# Nanobody mutations at the surface of a Paenibacillus HMA domain

Target, an HMA domain-containing protein from Paenibacillus: MEQSQNTVATRFIVEGMHCPKCEAKITEAALQVPGALHVSVDREGKRVTVTHLDESGLAQAIRSRIESLNDGKFTVTGIASGEA

Starting binder, a 125-residue nanobody (VHH): QVQLVESGGGSVQAGGSLRLSCAASGRTSSIVTMAWFRQAPGKERENVAVIYWDSGSAYYAESVKGRFTISRDNAKNTVYLQMNSLKPEDTAVYYCAALAFRDGSTYEANLELYWGQGTQVTVSS

Backbone model:
């Protein structure tokens, strides 16, 4: 019987976020990955932070969804993960 | 802590509708998002819909987009899932989940996912 579960925050460094609608596109795409729970986008800082379940391969699945957007115009150049 | 209680599950014919409710209690001011997940027998639990608590922005799994609507009533600390045009493949236990800060911190690394007990939805042909 599980009442709560730890999550992981993964930070993606994303190039190509040049418009206000980039945040919504990235948020929707990342949240399509099973286990993704929250997205925070800092467009000026080129950072997308996704809170997700601690499952292997989730960060890479999220990266792939981001990079497939906008005819591949978003490029992920860095990934870092952490938990509290 | 956050406690979640789901209701509204049941059996329905394909093409029918159901509305699920999830009431949150406890440290509800720390909630960042609420979500519905589902788990069919022998399958992994999967996202169905996510709603951002403050903005009301909603996001959906591709398999339910256009058929399901997540909504919230912040005054009642309750989230809803309106499920229309139900299909047999929607049969699952549906779980409410809340992403909330573990303590008074607002850093994203302190987010924890709290689960309800689940409610069964069965869609027959």
């Amino acid at each position: 019987m599980e009442q709560s579960q730890n999550t992981v925050a993964t930070r993606f460094i994303v190039e190509g976020m040049h418009c206000p609608k980039c945040e919504a596109k990235i948020t929707e795409a990342a949240l399509q990955v099973p286990g993704a729970l929250h997205v925070s986008v800092d467009r000026e800082g080129k950072r997308v932070t996704v809170t997700h379940l601690d499952e292997s391969g989730l960060a890479q699945a999220i990266r792939s969804r981001i990079e497939s957007l906008n005819d591949g115009k978003f490029t992920v150049t860095g990934i870092a993960s952490g938990e509290a | 802590q956050v406690q979640l209680v789901e209701s509204g599950g049941g059996s329905v014919q394909a093409g029918g509708s159901l509305r699920l409710s999830c009431a949150a209690s406890g440290r509800t001011s720390s909630i960042v998002t609420m979500a519905w997940f589902r788990q069919a027998p022998g399958k992994e639990r999967e996202n169905v819909a996510v709603i951002y608590w403050d903005s009301g922005s909603a996001y959906y799994a591709e398999s339910v987009k256009g058929r399901f609507t997540i909504s919230r009533d912040n005054a009642k600390n309750t989230v809803y899932l309106q499920m229309n045009s139900l299909k047999p493949e929607d049969t699952a236990v549906y779980y409410c989940a809340a992403l909330a800060f573990r303590d008074g911190s607002t850093y994203e690394a302190n987010l924890e996912l709290y689960w309800g007990q689940g409610t069964q939805v069965t869609v027959s042909s």

The site spanned the target's N-terminal segment (Q3 to T7), a helix bearing T27, E28, L31 and Q32, and the following loop and strand through L37, H38 and V39. The binder's CDR3 ran along the N-terminal segment, CDR1 lay against L37 and H38, and CDR2 and nearby framework residues faced the helix. Numbering is sequential along each chain rather than by an antibody scheme.

All structures and binding effects were computed, not measured, and may be mistaken. Each step mutated the reference, meaning the best binder up to that point.

## CDR1 and CDR3 contacts

With V32I+L99F, the binder was predicted to bind the target far less tightly. Binder V32 in CDR1 had rested against target H38, and L99 in CDR3 against L37, H38 and T51. The variant could not be placed reliably on the target. Both side chains grew, so crowding was plausible, but neither could be blamed individually.

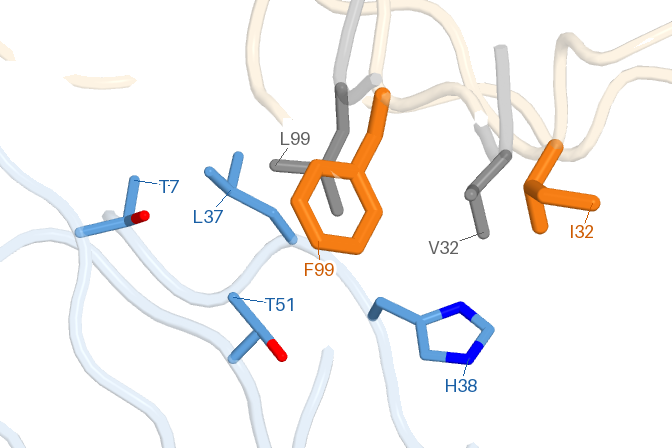
V32I+L99F near target L37, H38 and T51, with old side chains gray, new ones orange and target residues blue. The close-ups each come from a single predicted structure, whose polar contacts are dashed; a bond that most other predictions lack is treated as absent in the text.

The E112Y variant lost much of its predicted affinity. Binder E112 had hydrogen-bonded to target S4 and lain against S4 and Q5. With tyrosine, no dependable binding mode emerged, suggesting that a large, rigid ring fitted poorly beside this segment.

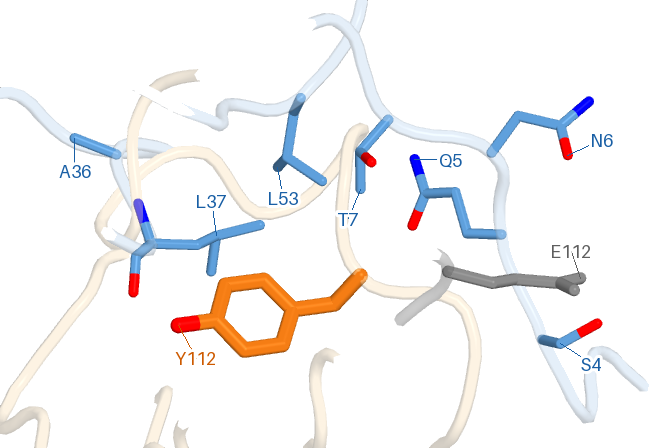
E112Y laid onto the earlier pose, beside target S4, Q5 and N6.

Incorporating N110R+L111T boosted predicted affinity, and this variant became the reference. Binder N110 had made no lasting contact, whereas R110 reached target E83 and A84, forming a salt bridge with E83. T111 gave up leucine's contact with target T51 but kept the backbone hydrogen bond to T7, added another to T7 and paired its backbone with A84. A small hydroxyl side chain plausibly suited this polar spot, although the two mutations shared the credit.

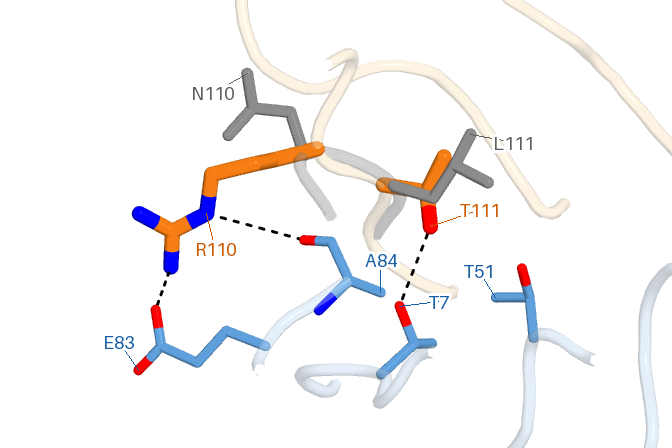
N110R+L111T with target T7, T51, E83 and A84.

In the modelled complex, the E112I variant bound more favorably than the reference and replaced it. Isoleucine stayed against target S4 without glutamate's hydrogen bond, and a salt bridge from binder R45 to target E55 also disappeared. The contacts therefore did not explain the gain. Possibly isoleucine, a branched residue that favors extended backbones, steadied CDR3 along the target strand.

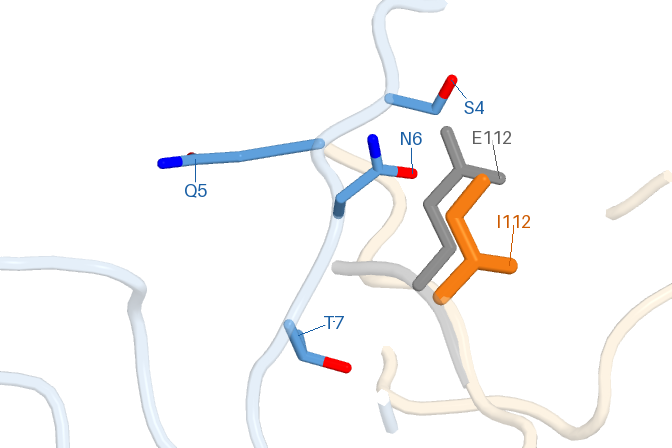
E112I beside target S4, Q5, N6 and T7.

Carrying L99V+A109S, the modelled complex appeared less stable than the reference. Binder L99 had by now been touching target L37 and T51, and the shorter valine reached only L37. Position 109 merely grazed the target's C-terminus as either alanine or serine. Lost packing at T51 was the likelier cause, though it was not isolated.

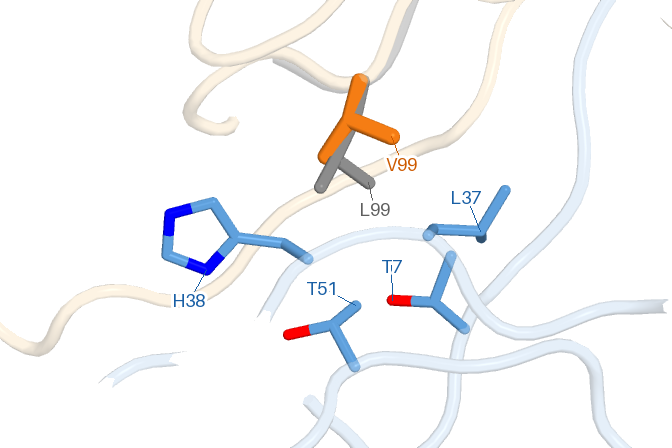
L99V near target L37, H38 and T51.

## CDR3 and the ends of the target chain

With Y107S, the binder was predicted to bind about as tightly, and the reference was kept. Neither side chain at this CDR3 position engaged the target consistently, so removing the ring apparently cost little.

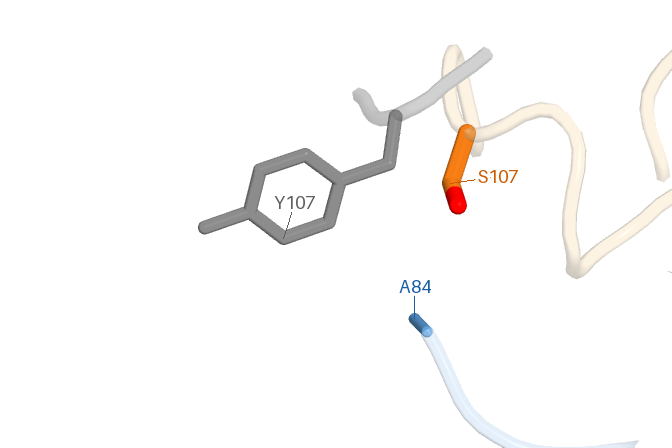
Y107S with target A84.

The I112H+Y114W variant lost predicted affinity. Binder H112 left target S4 to touch and hydrogen-bond with N6, while W114 lay against S4 as tyrosine had. The bonds from binder R110 to target E83 and from T111 to A84, which had faded in the reference, reappeared. These added polar contacts did not account for the decline; a ring at 112 may again have fitted poorly, but tryptophan could also have contributed.

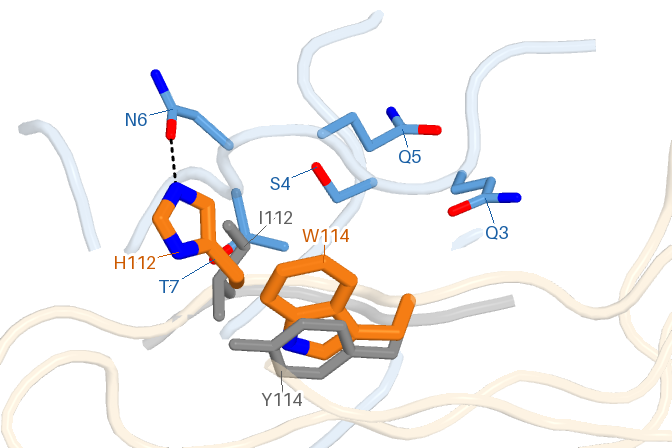
I112H+Y114W along target Q3 to T7.

Incorporating L113T sharply reduced predicted affinity and left the binder without a well-defined position. Binder L113 had paired its backbone with target Q5 and set its side chain against L37. The shorter, more polar threonine probably could not maintain that hydrophobic contact, which tied the strand pairing to the middle of the site.

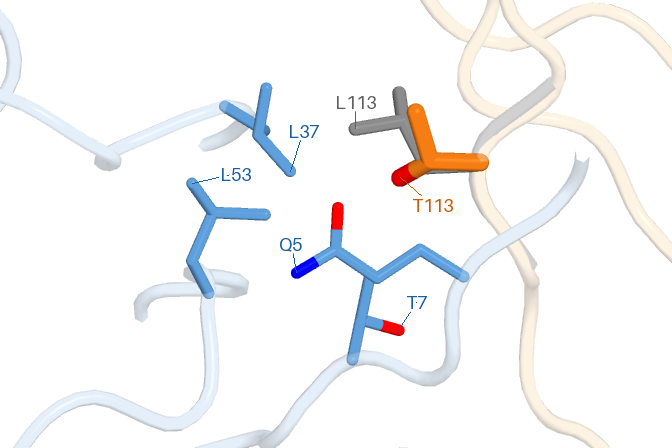
L113T laid onto the earlier pose, near target Q5, L37 and L53.

In the modelled complex, the Y114F variant bound about as favorably as the reference and was not carried forward. Phenylalanine preserved the contact with target S4, implying that the tyrosine hydroxyl added little.

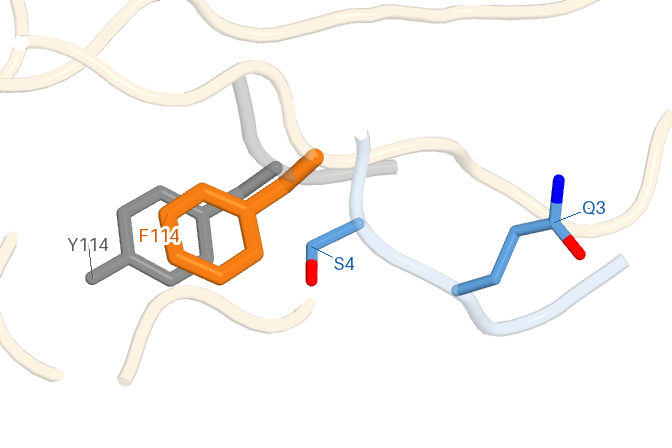
Y114F beside target Q3 and S4.

## Around target L37 and H38

Carrying E108Y, the modelled complex appeared about as stable as the reference, which stayed in place. Binder E108 in CDR3 had only brushed target H38, whereas tyrosine settled against it. The extra packing brought no evident benefit.

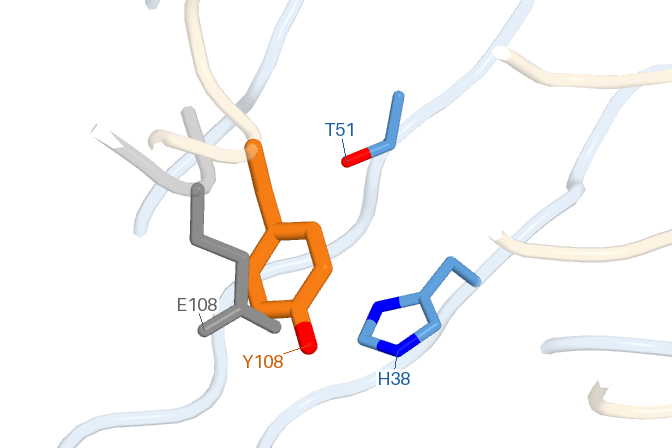
E108Y near target H38 and T51.

With T33I+L99V, the binder was predicted to bind far less tightly, and its placement became uncertain. Binder T33 in CDR1 had hydrogen-bonded to the backbone of target L37 and touched H38. Isoleucine was bulkier and lacked the hydroxyl, while valine shortened the side chain that had spanned target L37 and T51. The drop exceeded that of L99V+A109S, hinting that T33I added to the damage.

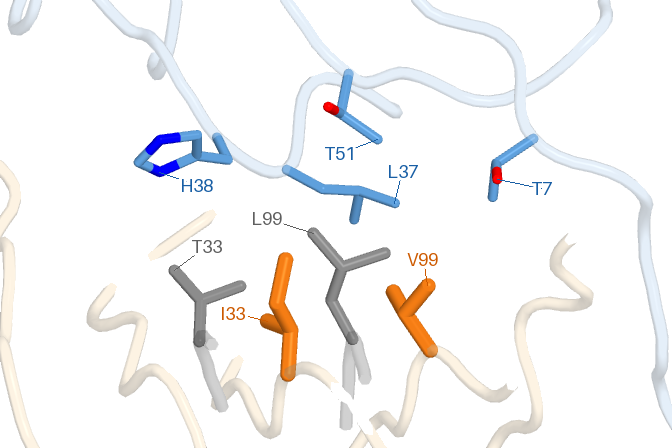
T33I+L99V near target L37, H38 and T51.

The T33V+E108Y variant roughly kept its predicted affinity and did not displace the reference. Valine, similar in shape to threonine, stayed against target H38 but lost the hydrogen bond to L37, and binder V32 slipped off H38. Meanwhile, Y108 both touched and hydrogen-bonded to H38. Either the T33 bond was dispensable or tyrosine compensated.

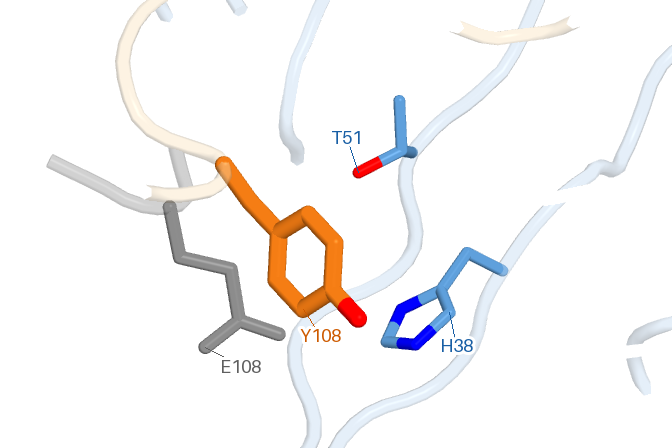
E108Y of the double mutant, with target H38 and T51.

Incorporating V32A+T33S greatly reduced predicted affinity. Binder S33 retained the hydrogen bond to the backbone of target L37 but no longer lay against H38, and A32 scarcely reached H38. Set beside the previous step, this suggested that covering H38 mattered more than keeping that bond.

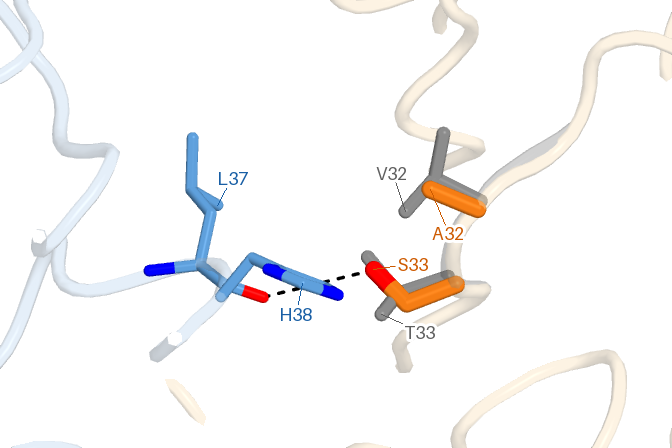
V32A+T33S beside target L37 and H38.

## CDR2 and CDR3 side chains

In modelling, the Y52F+L113F variant bound far less favorably than the reference, with no trustworthy arrangement on the target. Binder Y52 in CDR2 had lain against target L31 and H38 and hydrogen-bonded to the V39 backbone. Phenylalanine lacked the hydroxyl for that bond, and a ring at 113 may have crowded target L37. Their effects could not be separated.

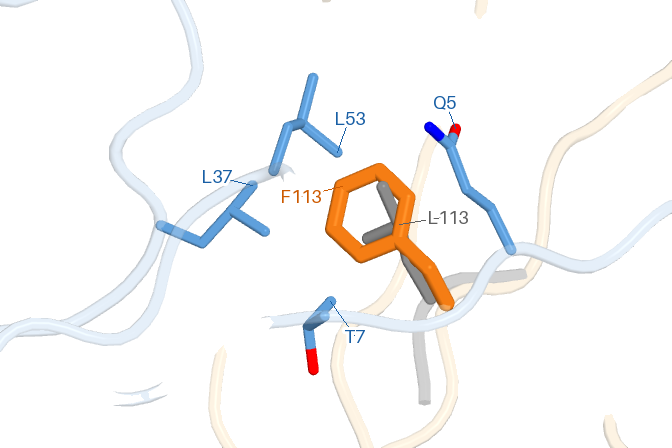
L113F laid onto the earlier pose, near target Q5, L37 and L53.

Carrying L99F+L113H, the modelled complex appeared far less stable, and its geometry was unresolved. Both binder leucines had contacted target L37. Replacing them with flat rings, one of them polar, probably disrupted the close hydrophobic fit there.

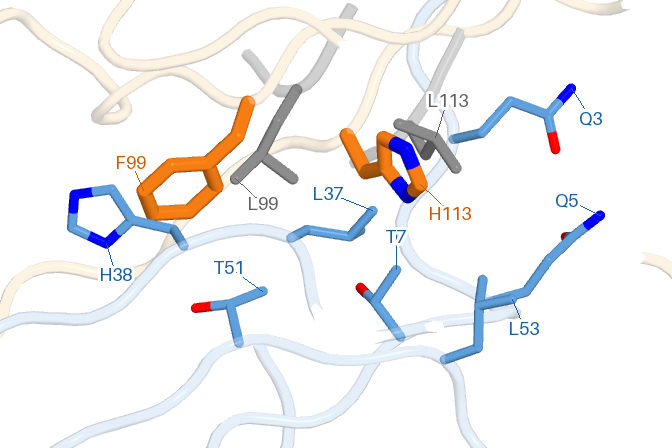
L99F+L113H around target Q5, L37, H38 and T51.

With Y52D, the binder was predicted to bind far less tightly and found no convincing position. Aspartate removed the ring that had covered target L31 and H38, was probably too short to reach the V39 backbone, and brought a charge to a partly hydrophobic surface. As a single mutation, it singled out position 52 as important in the predictions.

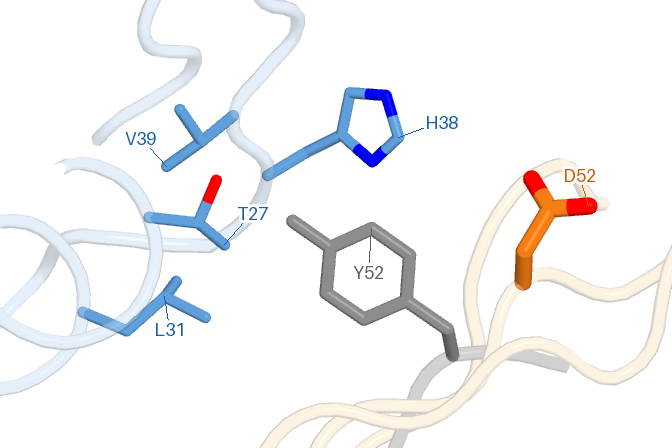
Y52D near target L31, H38 and V39.

The Y52D+L99Q variant likewise lost much of its predicted affinity and could not be positioned reliably. Glutamine put a polar amide where leucine had met target L37 and T51, but Y52D alone was already so damaging that little could be learned about position 99.

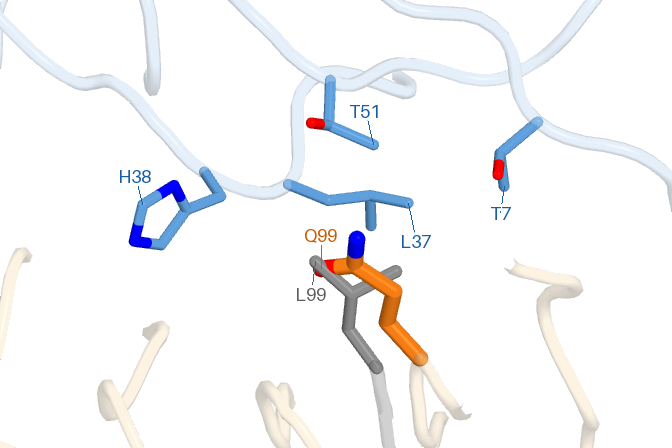
L99Q near target L37, H38 and T51.

Incorporating L99N+R102V sharply reduced predicted affinity, again leaving the binding mode unclear. Asparagine offered a poor hydrophobic partner for target L37, and valine could not reproduce the hydrogen bond from binder R102, in CDR3, to target N6. Either loss might have been responsible.

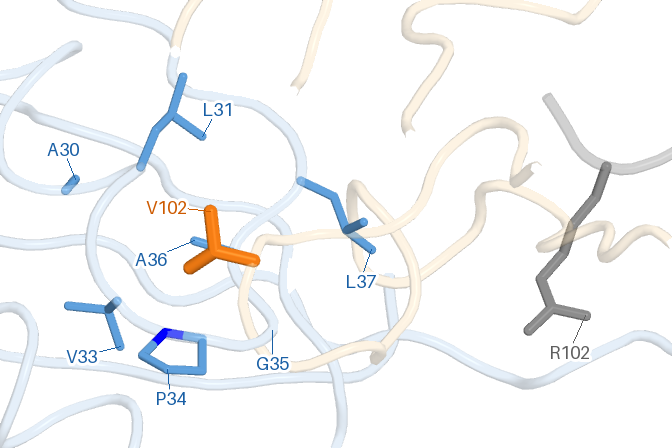
R102V laid onto the earlier pose, with target A30, L31 and V33 to L37.

In the modelled complex, the R102E+T111P variant bound far less favorably than the reference. Binder E102 lost arginine's bond to target N6. P111, with neither a backbone NH nor a hydroxyl, touched target T51 but lost the hydrogen bonds to T7. Binder I112 also left target S4, and binder E44 came near the like-charged target E55. CDR3 had apparently loosened from the N-terminal segment, through one mutation or both.

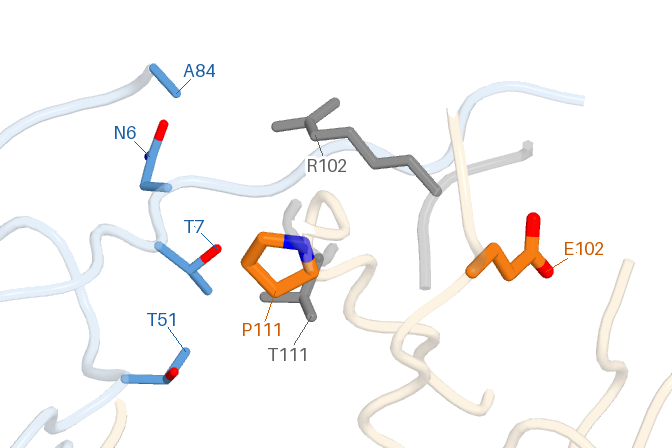
R102E+T111P with target N6, T7, T51 and A84.

## The resulting interface

The best design carried N110R+L111T+E112I. It was predicted to bind far better than the starting nanobody, with moderate confidence in its interface.

Final binder: QVQLVESGGGSVQAGGSLRLSCAASGRTSSIVTMAWFRQAPGKERENVAVIYWDSGSAYYAESVKGRFTISRDNAKNTVYLQMNSLKPEDTAVYYCAALAFRDGSTYEARTILYWGQGTQVTVSS

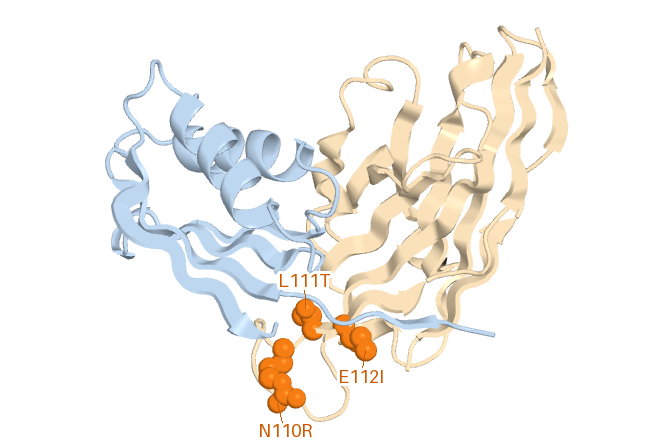
The final complex, with the target pale blue, the binder pale orange and the mutated side chains as orange spheres.

The predictions favored a CDR3 that followed the target's N-terminal segment, with backbone hydrogen bonds from binder T111, L113 and W115 to target T7, Q5 and Q3. Threonine suited 111 and isoleucine suited 112, while tyrosine or phenylalanine served at 114. Arginine was retained at 102 for its bond to target N6. R110 arrived with T111, but its salt bridge was absent from the final model, leaving its value uncertain.

At the center, the predictions favored leucines at binder 99 and 113 against target L37, tyrosine at 52 against L31, H38 and V39, and small branched side chains at 32 and 33 covering H38. Contacts from binder F37, N47, Y59, Y60, E62 and K65 persisted but went untested, and positions 107 and 108 tolerated the changes tried. The predictions argued against rings at 112, aspartate at 52, shrinking 32 and 33 together, and replacing either central leucine. Proline at 111 and loss of R102 also looked unfavorable, although these, like every change at 99, were seen only in combinations.